Client: The target is the formate hydrogenlyase regulatory protein HycA, from Actinomycetes.

Target sequence: MRLPDVIPIKYEPDYRTGRIGRHAGGQFFADITGAYQEGVRPGRDWRNQQRIYAVLHLFDEIGHHTGSNLRFTGFRGDSPAAVEAAEQVLSNWLAGLDAVTNCSIGIRPFRVDFDNVVFGLIDETTDDPDEGHGGPWAELYPQRLGFYEPWNGEYDT

Starting minibinder: MREPIEVELELDEDTGRLRYRLRAGDRVLEGEGRMLEAYLEEVVERLQEAPSAERAFRFFERFLRKQ

Backbone model:
């Protein structure tokens, strides 16, 4: 069993996919998210370990990743300032897009390594029944949104 | 308004052992798992923000599997 070539992502303004859609150049996925660098195990001081990122992923009309804007704006312990800075950065990036409409999108898996953090939509399908999700699975990092059959854009968090 | 979820978590900080009971009306999700103390605040926030009890319970079960 394999992923479809294009993974739908549902527009949900009141949950986790509230800043996605189309623009003149194709499709976009925007978010503000916390992340840990690879190899970090959060401890009691996790607020100084979790990094806040502004995220804008760009895709063409058929879902191929064309680029990403990514910015570290501070640690979780610096909130609300870190989050407010990320909002401003993302607002500026979105202002650079023409003809923005929020809607569901369809994108292909992709991976970007930045700041020793993994970003992207990654095929996590496994043949091991003890480690799998019971079928093909695509996961969006670092947010950990999981997409699965019947590929209607719904996700687990 | 989403139906409220009652959340009971007993975390042993030394071992990471977690006993949990989540209840939304007649639905109950309970058991044992592992969780770092560092994730406790986030997990509670995510349970509160989910748009339905079903999505909250699925989040929680998936979160524990990743631990």
């Amino acid at each position: 069993m394999r992923l479809p070539d294009v993974i739908p992502i549902k527009y949900e303004p009141d949950y986790r996919t509230g800043r996605i859609g189309r623009h003149a150049g194709g499709q976009f996925f925007a978010d503000i998210t916390g992340a840990y660098q690879e190899g970090v195990r959060p401890g009691r001081d996790w607020r100084n370990q979790q990094r806040i990122y502004a995220v804008l992923h760009l895709f063409d009309e058929i879902g191929h990743h064309t680029g990403s804007n990514l910015r570290f704006t501070g640690f979780r312990g610096d909130s609300p300032a870190a989050v407010e800075a990320a909002e401003q950065v993302l607002s500026n990036w979105l202002a650079g897009l023409d003809a923005v409409t929020n809607c569901s999108i369809g994108i292909r898996p992709f991976r970007v390594d930045f700041d020793n953090v993994v970003f992207g939509l990654i095929d996590e399908t496994t043949d091991d029944p003890d480690e799998g999700h019971g079928g093909p699975w695509a996961e969006l990092y670092p947010q950990r949104l999981g997409f699965y059959e019947p590929w209607n854009g719904e996700y687990d968090t | 308004m989403r139906e409220p979820i009652e959340v009971e978590l007993e975390l042993d900080e030394d071992t990471g052992r977690l006993r949990y009971r989540l209840r939304a009306g007649d639905r109950v999700l309970e058991g044992e798992g592992r969780m770092l103390e560092a994730y406790l605040e986030e997990v509670v926030e995510r349970l509160q923000e989910a748009p339905s009890a079903e999505r909250a319970f699925r989040f929680f079960e998936r979160f524990l599997r990743k631990q």

Consultant: Every structure and effect here is a computational prediction, and none has been confirmed by experiment.

Client: What does p.Pro51Tyr do to the starting design?

Consultant: That variant is expected to be a much weaker binder. Pro51, in the binder's loop before helix 2, rests against target Tyr15. With tyrosine there, the complex cannot be modelled reliably, perhaps because the large ring lacks room.

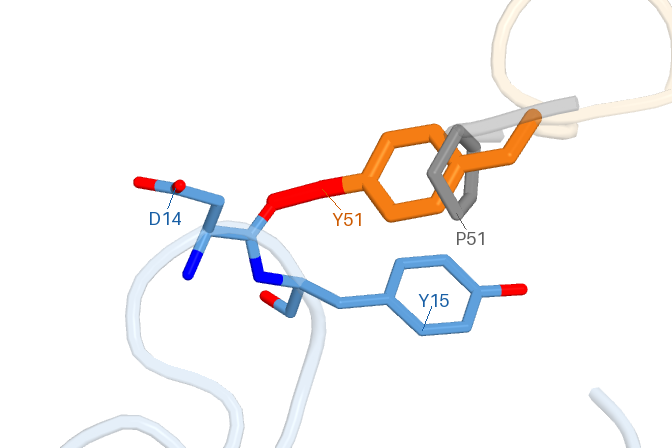
The p.Pro51Tyr substitution beside target Asp14 and Tyr15, with the old side chain in gray, the new one in orange and target residues in blue. The close-ups each come from a single predicted structure, whose polar contacts are dashed; a bond that most other predictions lack is treated as absent in the text.

Client: What about p.Arg62Gln?

Consultant: A weaker binder is expected. From helix 2, binder Arg62 forms a salt bridge with target Glu139, hydrogen-bonds to the backbone of target Arg144 and Thr157, and lies against target Trp137, Asp156 and Thr157. Glutamine keeps only the Asp156 contact, suggesting that this site needs arginine's reach and charge.

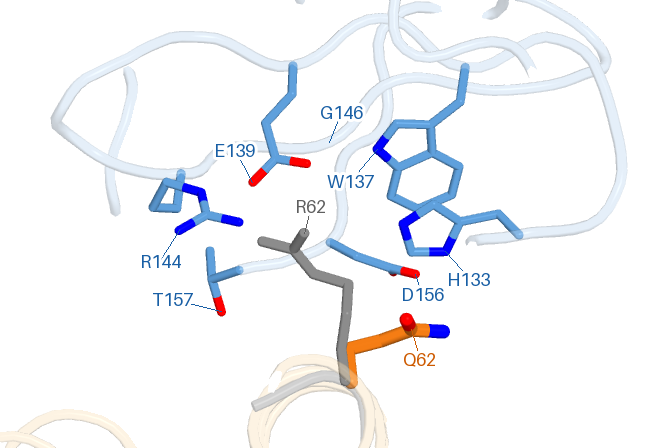
The p.Arg62Gln substitution with target Trp137, Glu139, Arg144, Asp156 and Thr157.

Client: And p.Glu49Arg + p.Ala50Leu + p.Arg55Lys together?

Consultant: This combination is expected to bind far more weakly. In the incumbent, our best design so far, Glu49 and Ala50 only graze the target, while Arg55 pairs with target Glu12, leans on target Tyr15 and hydrogen-bonds to the target's Tyr155 backbone. The variant yields no dependable arrangement, and no single substitution can be blamed.

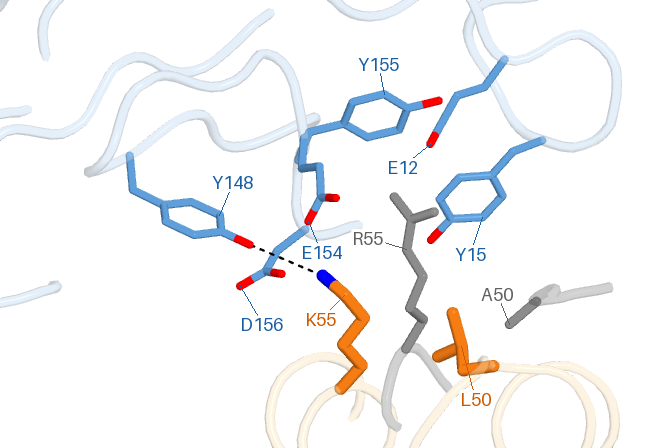
The p.Arg55Lys and p.Ala50Leu substitutions near target Glu12, Tyr15 and Tyr155.

Client: How does p.Glu49Asp fare?

Consultant: Its expected binding is about the same as the incumbent's. At the end of binder helix 1, glutamate just brushes target Tyr15 and Arg16, whereas the shorter aspartate forms a salt bridge with Arg16. Binder Leu36 also meets target Arg41. These gains bring no clear advantage, so Glu49 stays.

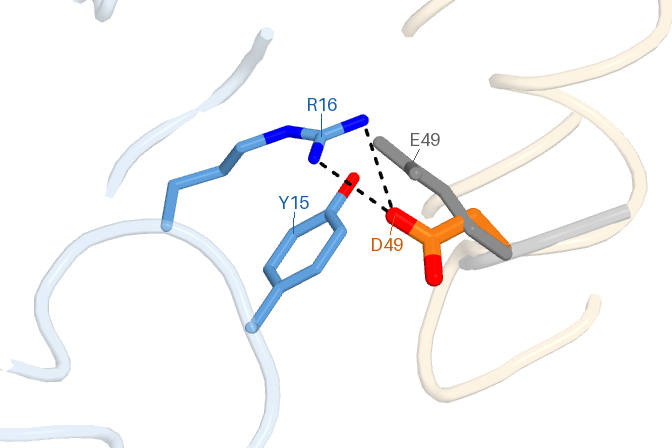
The p.Glu49Asp substitution beside target Tyr15 and Arg16.

Client: What happens with p.Glu13Pro?

Consultant: Expect neither a stronger nor a weaker binder. Glu13, in a binder loop, forms a salt bridge with target Arg44, and proline makes no lasting contact in its place. That bridge appears dispensable, as exposed ones often are. The incumbent stands.

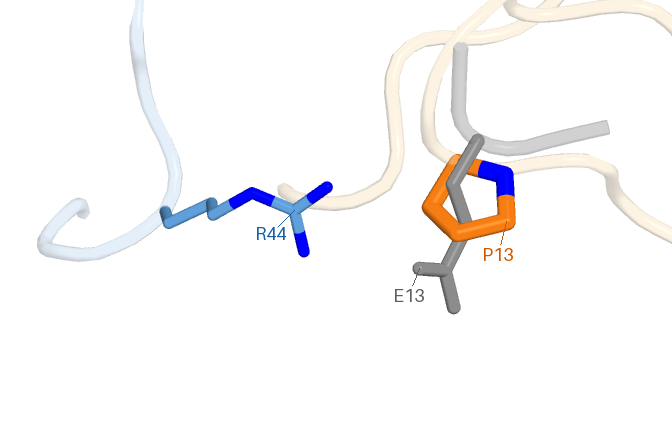
The p.Glu13Pro substitution near target Arg44.

Client: What does p.Pro51Arg give?

Consultant: It gives what is expected to be a far weaker binder. As with tyrosine, replacing the binder's compact proline beside target Tyr15 leaves no trustworthy model of the complex. Bulk may be the shared problem.

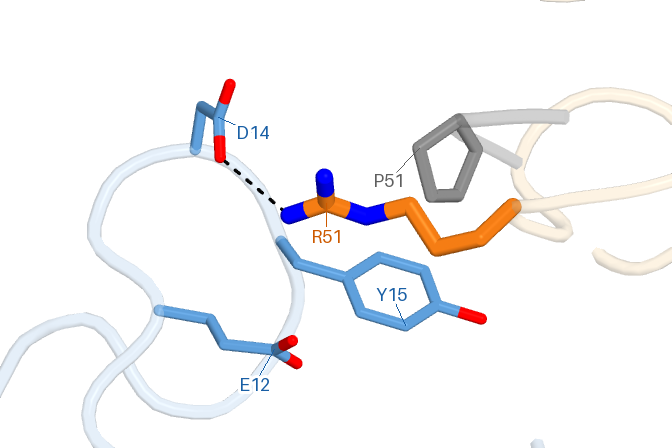
The p.Pro51Arg substitution near target Glu12, Asp14 and Tyr15.

Client: And p.Pro51Ser?

Consultant: Here the expected strength is essentially unchanged. Serine still sits against target Tyr15. Binder Lys66 gains a salt bridge with target Glu139, while binder Arg55 loses its hydrogen bond to the target's Tyr155 backbone. Small size seems to matter more than proline's ring, though serine offers no reason to switch.

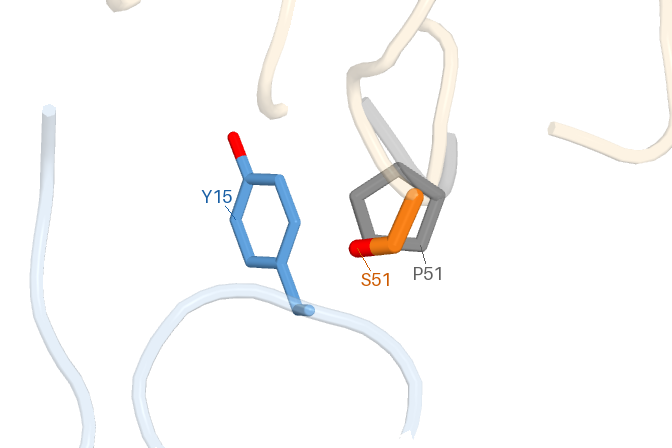
The p.Pro51Ser substitution beside target Tyr15.

Client: What of p.Pro51Asp + p.Arg58Lys + p.Lys66Arg?

Consultant: The variant is expected to bind about as well as the incumbent, which stays. Binder Asp51 puts a negative charge near target Glu12. Binder Lys58 merely touches target Asp156, where arginine had a salt bridge plus a hydrogen bond to target Tyr148. Binder Arg55 again loses its backbone bond, but Arg66 gains a salt bridge with target Glu139. Gains and losses may cancel.

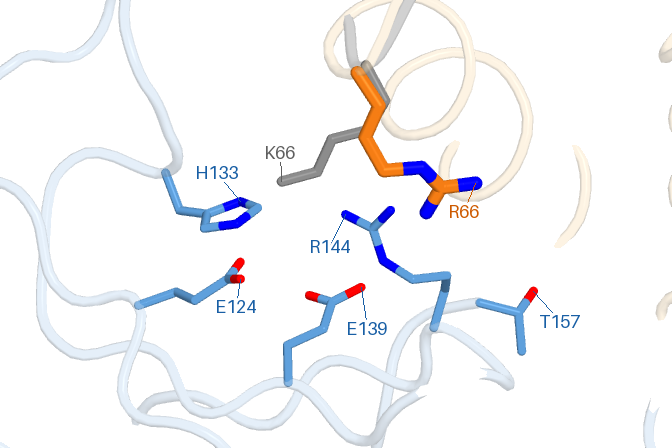
The p.Lys66Arg substitution with target Glu139, Arg144 and Thr157.

Client: How about p.Glu13Lys + p.Phe59Tyr + p.Arg65Leu?

Consultant: No real change in binding is expected, so none is kept. Binder Lys13 gives up the salt bridge to target Arg44 and only skims it. In binder helix 2, Tyr59 lies against target Thr157 as phenylalanine does, and Leu65 loses a marginal contact with target His133.

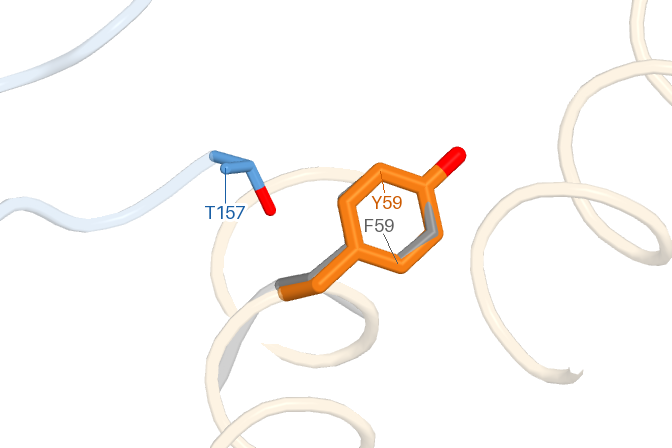
The p.Phe59Tyr substitution beside target Thr157.

Client: What does p.Lys66Arg do alone?

Consultant: It is expected to make a stronger binder, and this variant becomes the incumbent. Near the end of binder helix 2, lysine sits close to the similarly charged target Arg144. Arginine shares that drawback, but it also lies against Arg144 and forms a salt bridge with target Glu139. Its broad, flat guanidinium group plausibly suits both contacts.

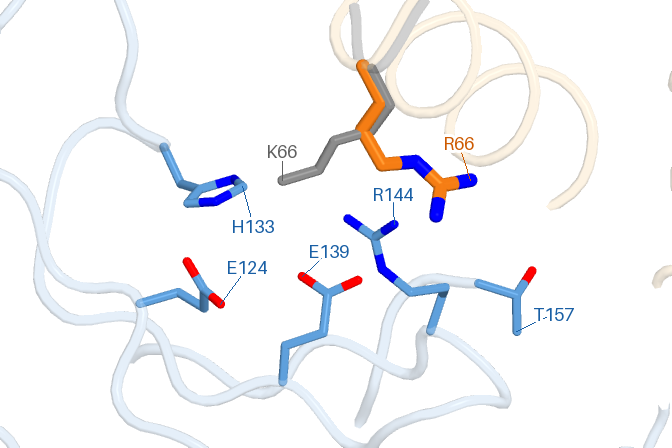
The p.Lys66Arg substitution with target Glu139, Arg144 and Thr157.

Client: On that background, what about p.Glu13Pro + p.Glu37Val + p.Glu49Asp?

Consultant: The expectation is a stronger binder, and all three carry forward. Binder positions 13 and 37 both give up salt bridges to target Arg44, but Val37, in helix 1, now nestles against that residue. Binder Asp49 pairs with target Arg16, and binder Leu36 meets target Pro42. Pro13 and Asp49 are each neutral in the starting design, which makes Val37 a candidate for the gain, but its effect is not isolated.

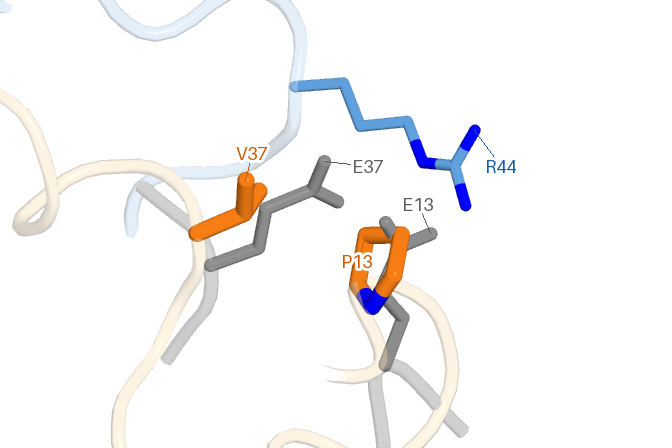
The p.Glu37Val and p.Glu13Pro substitutions around target Arg44.

Client: And p.Val37Phe?

Consultant: This variant is expected to be a stronger binder and takes over as incumbent. Valine reaches only target Arg44, while phenylalanine covers target Trp46 too, and binder Pro13 now settles against Arg44. An aromatic ring probably fits well because it offers a flat surface to both arginine and tryptophan.

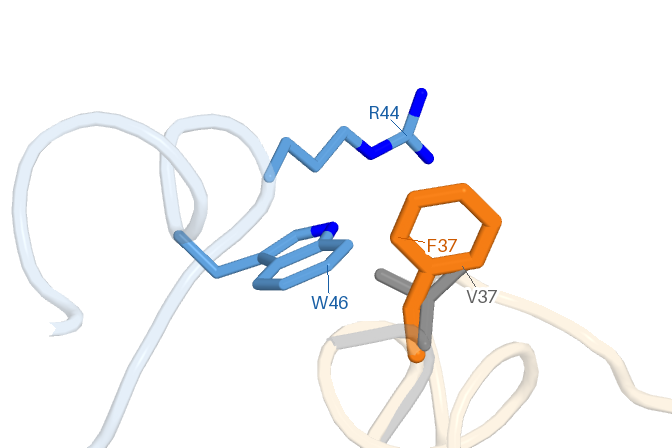
The p.Val37Phe substitution with target Arg44 and Trp46.

Client: What follows from p.Phe37Met?

Consultant: A weaker binder, by expectation. Methionine holds neither target Arg44 nor Trp46, and binder Pro13 loses its contact with Arg44. Hydrophobicity alone seems insufficient, since a flexible chain fails to reproduce the ring's contacts. Phe37 stays.

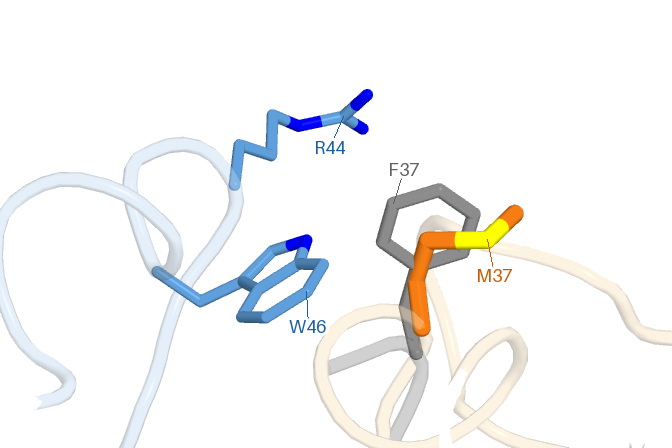
The p.Phe37Met substitution near target Arg44 and Trp46.

Client: How does p.Arg55Gln compare?

Consultant: It is expected to be much weaker than the incumbent. Binder helix 2 loses the salt bridge to target Glu12, the contact with target Tyr15 and the hydrogen bond to the target's Tyr155 backbone. Glutamine only brushes target Tyr155 and Asp156, and binder Asp49 also parts from target Arg16. Arginine appears to anchor the binder across two target loops.

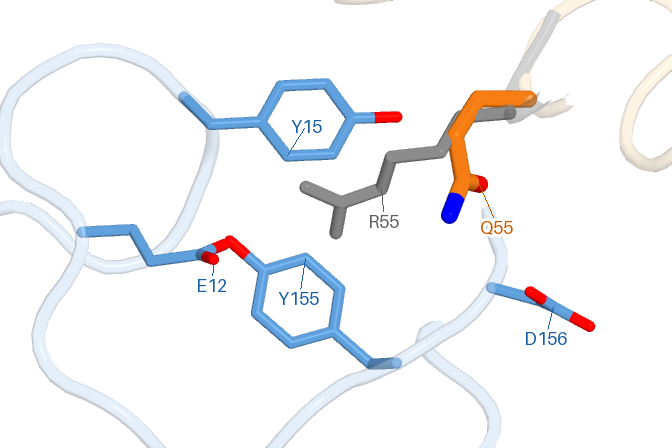
The p.Arg55Gln substitution with target Glu12, Tyr15, Tyr155 and Asp156.

Client: What about p.Tyr39Ala?

Consultant: Expected binding weakens. Tyr39, in binder helix 1, lies against target Tyr36 and Pro42, and alanine reaches neither. Binder Pro13, Leu36 and Glu41 also lose their packing against target Arg44, Pro42 and Trp46, respectively. The ring likely helps seat this whole patch.

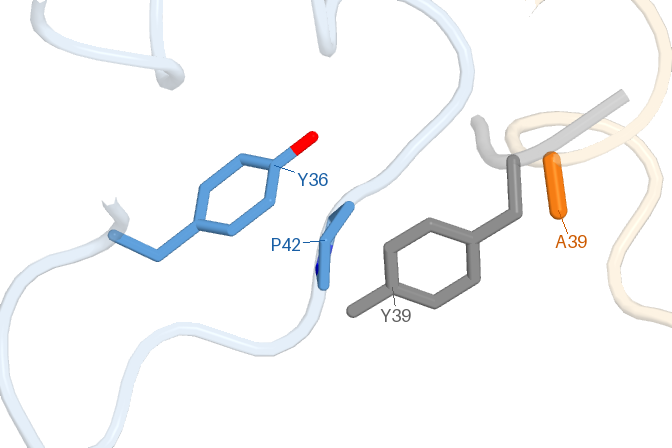
The p.Tyr39Ala substitution near target Tyr36 and Pro42.

Client: And p.Phe59His?

Consultant: That one is expected to be a weaker binder. Histidine keeps phenylalanine's contact with target Thr157 and adds hydrogen bonds to its side chain and backbone. Binder Arg46 also engages Thr157, and binder Asp49 meets target Tyr15. The contacts do not explain the decline, although shedding water from a more polar ring may be costly.

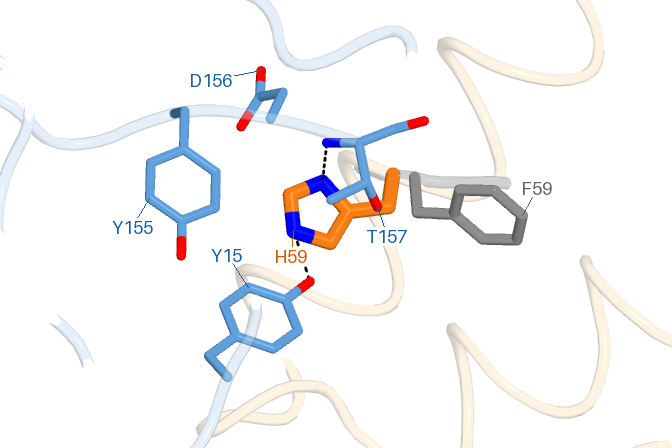
The p.Phe59His substitution with target Tyr155, Asp156 and Thr157.

Client: What does p.Asp26Asn change?

Consultant: It is expected to be an equally strong binder. Neither residue in this binder loop makes a sustained contact with the target, so removing the charge presumably matters little. Asp26 stays.

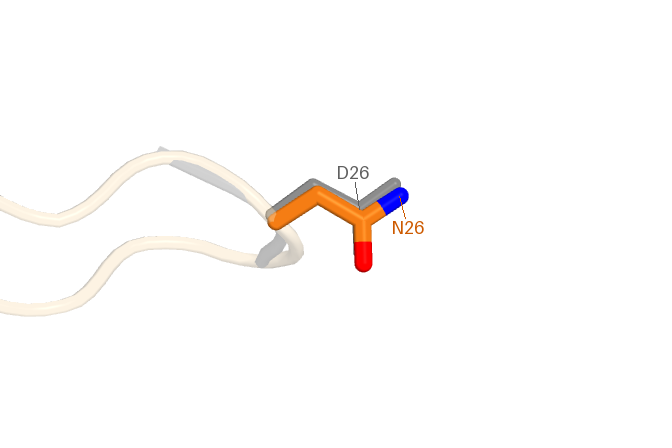
The p.Asp26Asn substitution, with no target residue near enough to draw.

Client: How does p.Phe59Trp do?

Consultant: A far weaker binder is expected. Tryptophan touches target Asp156 as well as Thr157 and hydrogen-bonds to the latter's backbone, and binder Arg46 gains contacts there too. However, binder Arg55 comes away from target Tyr15, and binder Arg62 loses its hydrogen bond to the target's Arg144 backbone. The larger ring may dislodge these more valuable neighbours.

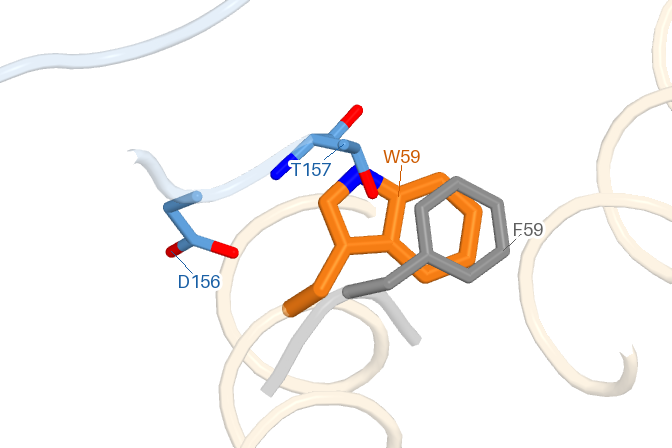
The p.Phe59Trp substitution with target Asp156 and Thr157.

Client: What about p.Phe37Val + p.Asp49Glu + p.Pro51Arg?

Consultant: Together they are expected to make a weaker binder. Binder Val37 loses target Trp46, and binder Glu49 loses the salt bridge to target Arg16. This time binder Arg51 is accommodated, lying against target Tyr15 and pairing with target Glu12 and Asp14. Binder Arg55, though, gives up Glu12 and Tyr15 and pairs with target Glu154 instead. The two arginines may compete for one site, but the three effects cannot be separated.

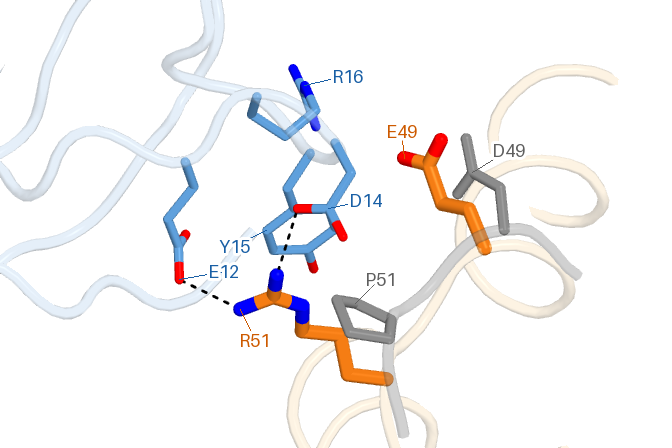
The p.Pro51Arg and p.Asp49Glu substitutions with target Glu12, Asp14, Tyr15 and Arg16.

Client: Which design is best overall?

Consultant: The incumbent, carrying p.Glu13Pro + p.Glu37Phe + p.Glu49Asp + p.Lys66Arg relative to the start. It is expected to be a much stronger binder than the starting design, and its interface is modelled with confidence.

Its sequence: MREPIEVELELDPDTGRLRYRLRAGDRVLEGEGRMLFAYLEEVVERLQDAPSAERAFRFFERFLRRQ

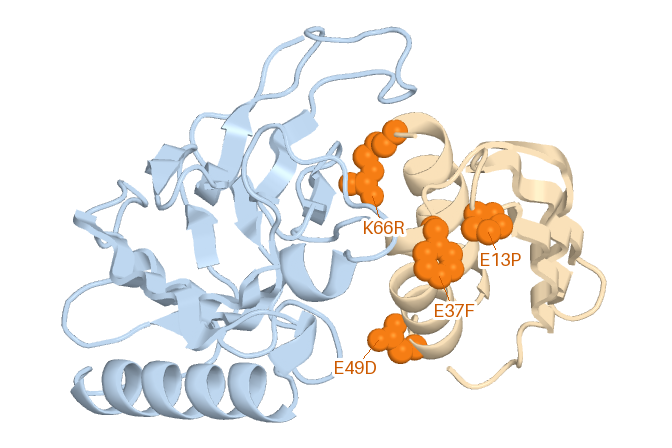
The whole final complex, with the target in pale blue, the binder in pale orange and side chains that differ from the start as orange spheres.

Client: So what does this target want from a binder?

Consultant: The predictions favor arginines along binder helix 2: Arg55 for target Glu12, Tyr15 and Tyr155, and Arg62 for target Glu139 and the nearby backbone. Arg66 is preferred to lysine and lies against target Arg144, though its Glu139 salt bridge is absent from the final model. Binder Arg58 engages target Tyr148 and Asp156, but is never changed alone.

On helix 1 they favor aromatic rings, with Phe37 against target Arg44 and Trp46, and Tyr39 against target Tyr36 and Pro42. Binder Ala38 and Glu41 fill out that patch. Asp49 suits target Arg16 but shows no benefit alone, and binder position 13 is permissive.

Binder position 51 does best with a small residue such as proline or serine, and position 59 with phenylalanine, or perhaps tyrosine. The predictions argue against bulk at 51, histidine or tryptophan at 59, glutamine at 55 or 62, methionine at 37 and alanine at 39. Extra hydrogen bonds and salt bridges are no assurance of stronger predicted binding, especially when the anchoring arginines lose their own contacts.